Student: How can a nanobody grip strands and loops where acidic, basic and oily side chains lie intermingled? That is the problem posed by this C2 domain-containing protein from Mesangiospermae.

The target, possibly a single domain: MPGTTYRCFSCLRVVSLVPLQLATAQGYAHRVKIEPSSLQYAILRHRRSASPTSVLQAMVPEMLGLLKVKVQRGFNLAVRDFWSSDPYVIVKMGKQKLKTRVVRRNTNPVWNEELTLSVEDPNLPVRLEVFDKDTFSLDDPMGRAEFDIRMLVEAVKMKLEGLPNGTIITTVTPCRKNCLAEVSRVYWSDGEVFQDLILRLRDVERGEVELKLRWVSTQSSRDL

The starting nanobody: EVQLVESGGGLVQPGGSLRLSCTTSTSLFSEYTMGWYRQAPGKQRELVASIFSSGRARYADSMKGRFTISRDNARNTVFLEMNNLTTEDTAVYYCNAYRGPWSPDDYDYWGQGTQVTVSS

Tutor: Every structure and binding outcome here is computed, not measured. Numbering runs sequentially along each chain, with no antibody scheme.

Student: The binder's R58, in CDR2, rests on target F75 and forms salt bridges with E208 and E210. Does R58Y weaken or strengthen the grip?

Tutor: It is predicted to weaken it, and no reliable pose emerges. Tyrosine could cover F75, but probably misses the charge that pairs with both glutamates.

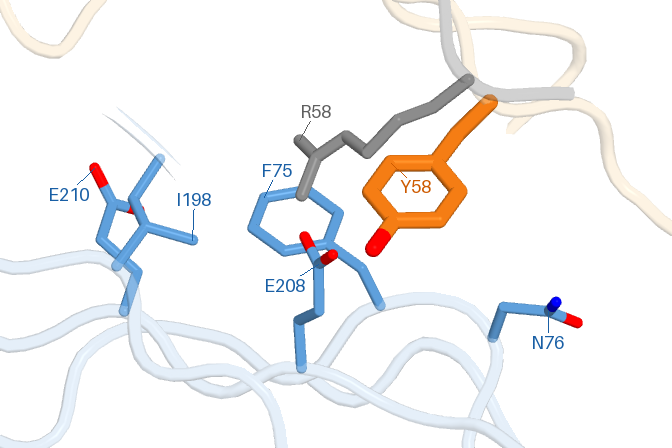
R58Y near target F75, E208 and E210, with the old side chain gray, the new one orange and target residues blue. Here and below, any dashes link polar atoms that lie close in one sampled model; some don't hold up in repeat predictions, and the text doesn't count them.

Student: In CDR3, W102 lies against target N165 and G166, and its backbone hydrogen-bonds to S189. Would W102F bind weaker or stronger?

Tutor: Probably neither; the predictions are roughly equal. The pose shifts and F102 keeps no stable contact, so tryptophan's contacts seem dispensable.

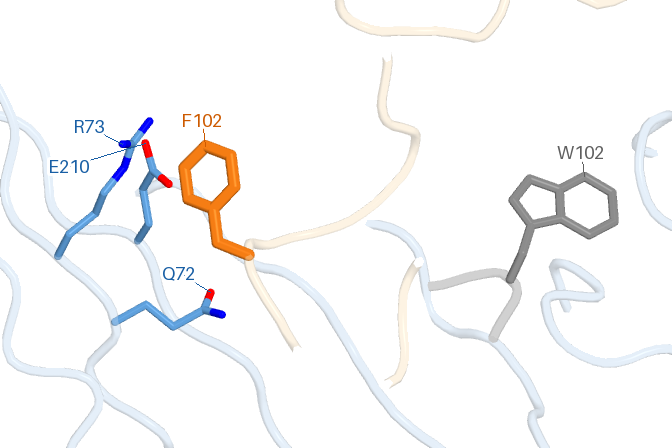
W102F with target Q72, R73 and E210, the old binder overlaid on the new pose.

Student: S53 in CDR2 only grazes target R185, while R58 bridges the two glutamates. Can I order S53Y+R58K without losing binding?

Tutor: No, predicted binding drops, and the pose is uncertain. Lysine keeps the charge but may not span two carboxylates as arginine does. The bulky Y53 could also be responsible.

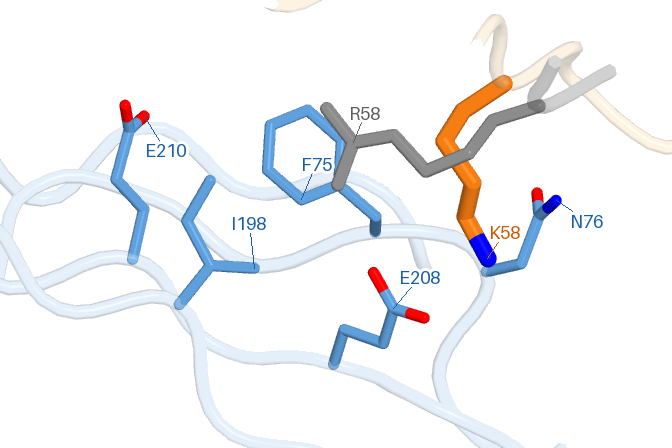
R58K near target F75, E208 and E210.

Student: Y107 in CDR3 touches and hydrogen-bonds to target Q72. Does replacing it and the lightly engaged S53, in S53P+Y107N, loosen or tighten the grip?

Tutor: It tightens it in the model, so this becomes the working design. Neither new residue holds a steady contact, and binder P101 leaves target Y187. However, S103 gains a backbone hydrogen bond to target K212, P104 meets F194, and D106 pairs with K70. CDR3 may settle better, though neither mutation can be credited alone.

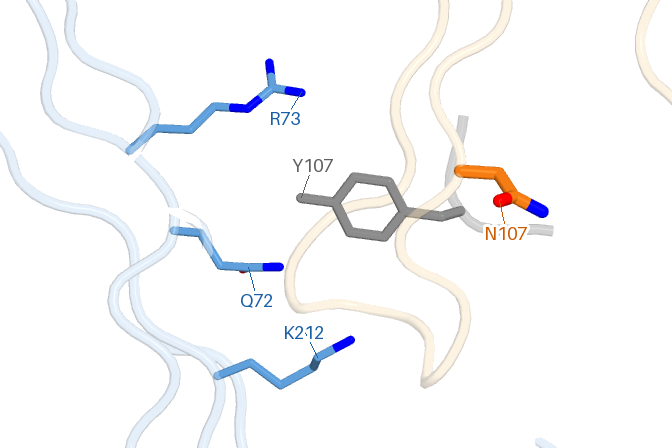
Y107N near target Q72, R73 and K212.

Student: R56 in CDR2 forms salt bridges with target E182 and E208, and G100 in CDR3 brushes Q72 and K212. Would R56M+G100D bind weaker than the working design, or stronger?

Tutor: Much weaker, the prediction says, with no dependable pose. Methionine cannot make those salt bridges, and aspartate may crowd the loop; either could explain it.

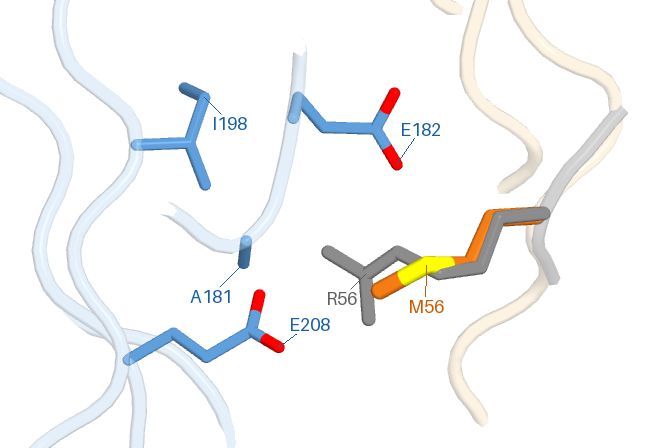
R56M near target E182 and E208, overlaid on the earlier design's pose.

Student: F52 in CDR2 sits against target E182 and I198, near R58's salt bridges. Is F52L+R58E safe to order?

Tutor: No, expect a large loss of binding, with no credible pose. I suspect R58E, which would face the target's E208 and E210 with their own charge.

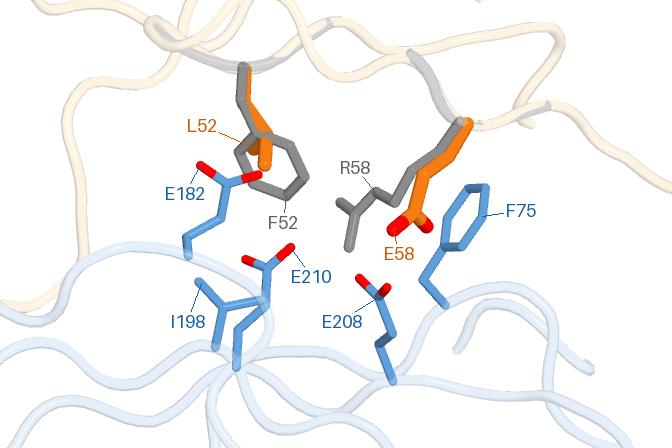
F52L+R58E near target E182, I198, E208 and E210, overlaid on the earlier design's pose.

Student: Y98 in CDR3 hydrogen-bonds to target Q72 and leans on R73. With R56 bridging E182 and E208, does R56Y+Y98W weaken or strengthen the hold?

Tutor: The computed hold is far weaker, and the pose unresolved. Both variants that neutralize R56 fare badly, suggesting its charge matters, but each carries a second mutation.

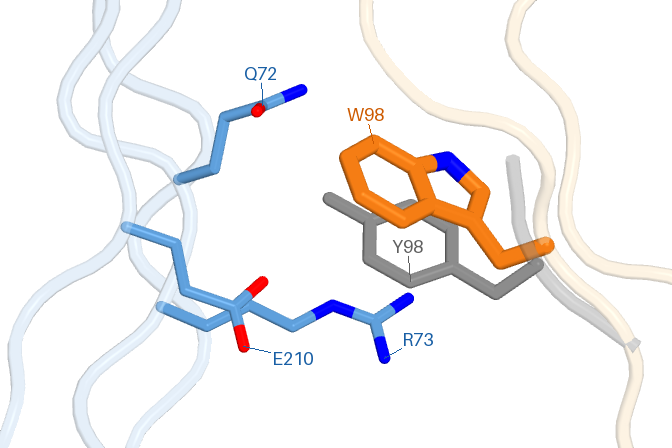
Y98W near target Q72, R73 and E210, overlaid on the earlier design's pose.

Student: S54 in CDR2 hydrogen-bonds to target E182, and R58 touches F75 besides its glutamates. Would S54K+R58L bind weaker or stronger?

Tutor: Far weaker by prediction, again without a trustworthy pose. Leucine might suit F75 but leaves the glutamates unpartnered, and a lysine at 54 evidently cannot compensate.

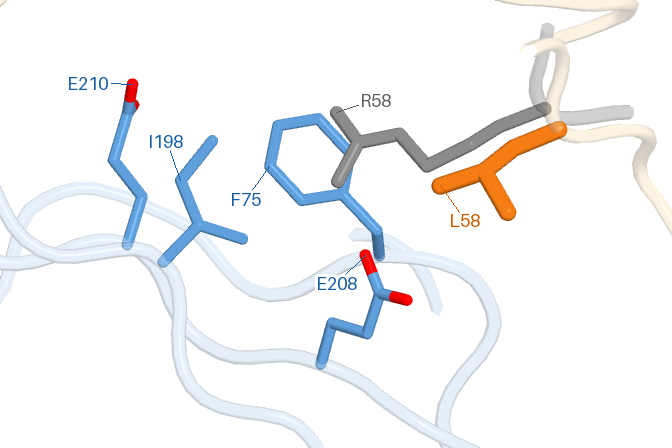
R58L near target F75, E208 and E210.

Student: E31 in CDR1 has no lasting contact, while F52 touches target E182 and I198. Can I order E31R+F52L without worry?

Tutor: Yes, predicted binding improves greatly, making this the working design. R31 hydrogen-bonds to the backbone of target G166, and L52 keeps phenylalanine's partners. Binder Y98 trades its hydrogen bond to Q72 for one to E210, N96 bonds to target R73, and D61 to N76, while P101 loses contacts. Arginine's reach may help, though neither mutation is tested alone. Leucine fits here, which further implicates R58E earlier.

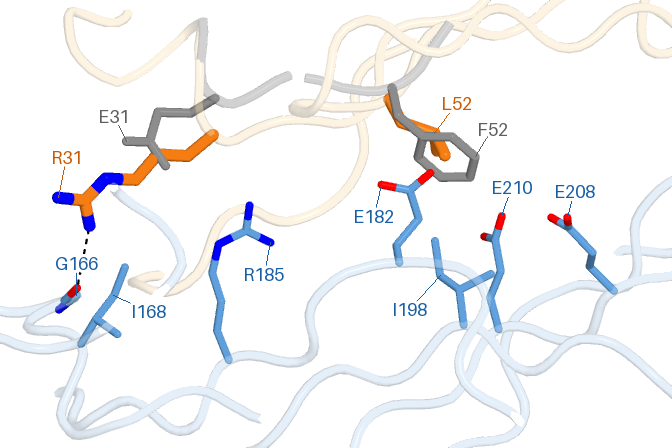
E31R+F52L near target G166, I168, E182 and I198.

Student: P104 in CDR3 rests on target F194. Does P104M weaken or strengthen the grip?

Tutor: Neither; the modelled grip is essentially unchanged. Methionine also meets F194, though binder D106 loses a hydrogen bond to Q72. Either nonpolar side chain seems adequate.

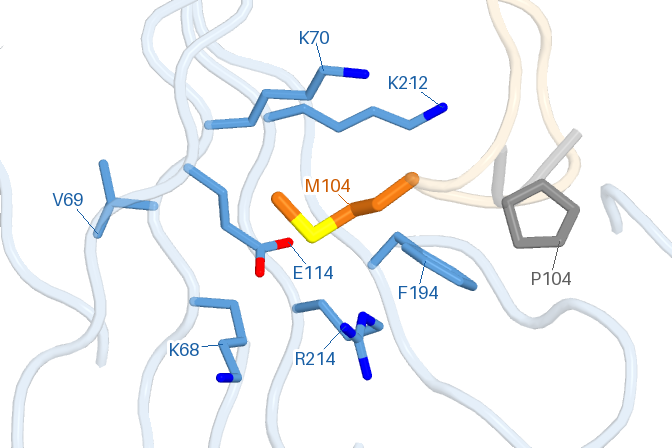
P104M near target K70, F194 and K212.

Student: W102 still contacts target N165, G166 and S189, and D108 in CDR3 forms a salt bridge with R73. Would W102Y+D108E be weaker or stronger?

Tutor: The predictions are about level. Y102 retains only N165, and D106 again loses its bond to Q72. E108 preserves the salt bridge, so either acid appears to serve.

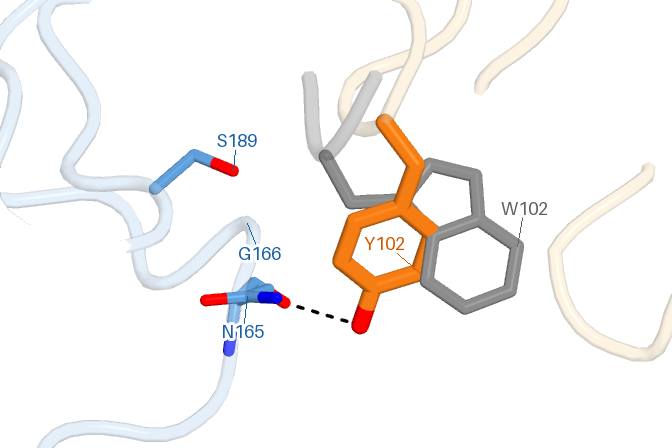
W102Y near target N165, G166 and S189.

Student: Y98 now lies against target R73 and hydrogen-bonds to E210. Can I replace it and W102, with those same three partners, by ordering Y98R+W102G?

Tutor: Yes, binding is expected to hold steady, so the working design stays. R98 pairs with E210 but sits near the positive R73, perhaps cancelling the benefit. Binder D61 and N96 lose hydrogen bonds. G102 merely skims target G166 and Y187, again suggesting the ring is optional.

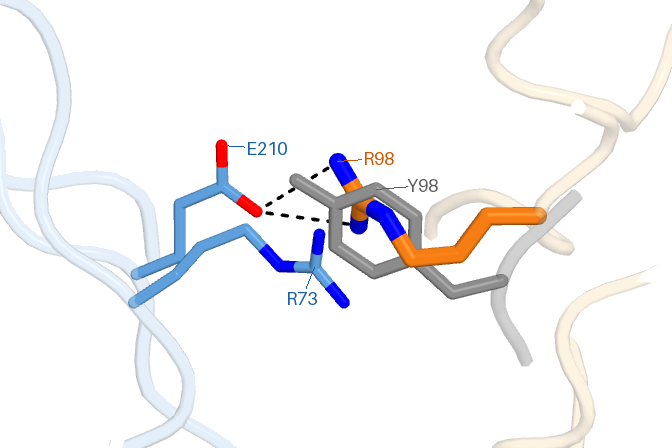
Y98R near target R73 and E210.

Student: R99 in CDR3 makes only glancing contact with target Q72. Does R99G loosen or tighten the hold?

Tutor: The predicted hold tightens, and this becomes the working design. G99 only grazes target Q72, R185 and K212. Binder R31 now lies on I168, albeit near the positive R185, and W102 leaves N165. Glycine may free the loop while removing a positive charge from basic surroundings.

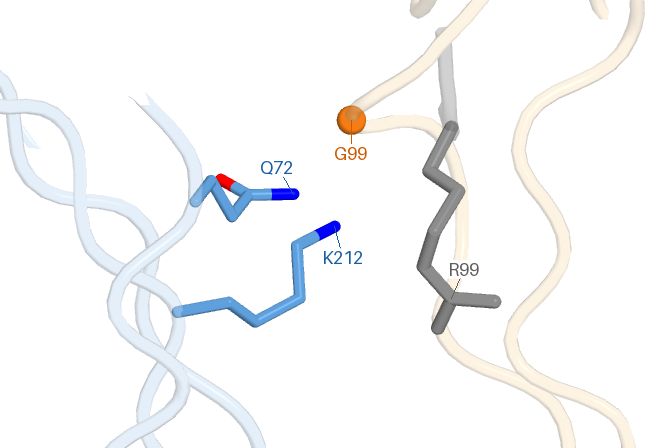
R99G near target Q72 and K212.

Student: Given G99's faint contacts, would G99P bind weaker or stronger?

Tutor: Much weaker, according to the model. P99 still brushes target Q72 and K212, but the pose shifts. R31 leaves I168 and G100 loses its backbone bond to K212, while W102 moves onto I168, R185 and D196. Proline probably forbids a backbone shape that glycine and arginine allow.

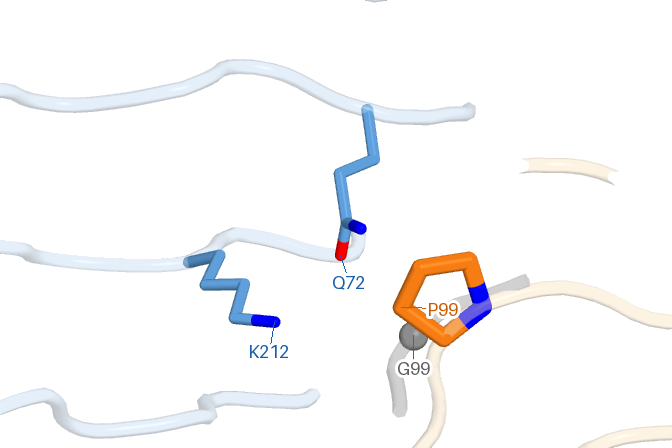
G99P near target Q72 and K212.

Student: Which design is best overall?

Tutor: The one carrying E31R+F52L+S53P+R99G+Y107N, with a confidently modelled interface and far better predicted binding than the start.

Its sequence: EVQLVESGGGLVQPGGSLRLSCTTSTSLFSRYTMGWYRQAPGKQRELVASILPSGRARYADSMKGRFTISRDNARNTVFLEMNNLTTEDTAVYYCNAYGGPWSPDDNDYWGQGTQVTVSS

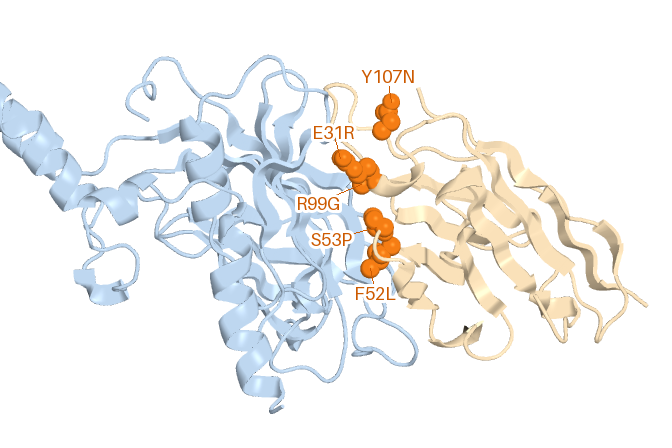
The final complex, target pale blue and binder pale orange, with side chains that differ from the start as orange spheres.

Student: What does this target want from a binder?

Tutor: The predictions favor arginines at binder positions 56 and 58, facing target E182, E208 and E210, and acids at 61, 106 and 108, facing R206, K70 and R73. Around these, leucines at 47 and 52 cover target F75 and I198, R31 reaches G166 and I168, and Y98 links R73 and E210, although several of these contacts are never tested alone. Position 99 does best as glycine, while 102 and 104 tolerate change. The predictions argue against neutralizing R56, replacing R58 or putting proline at 99.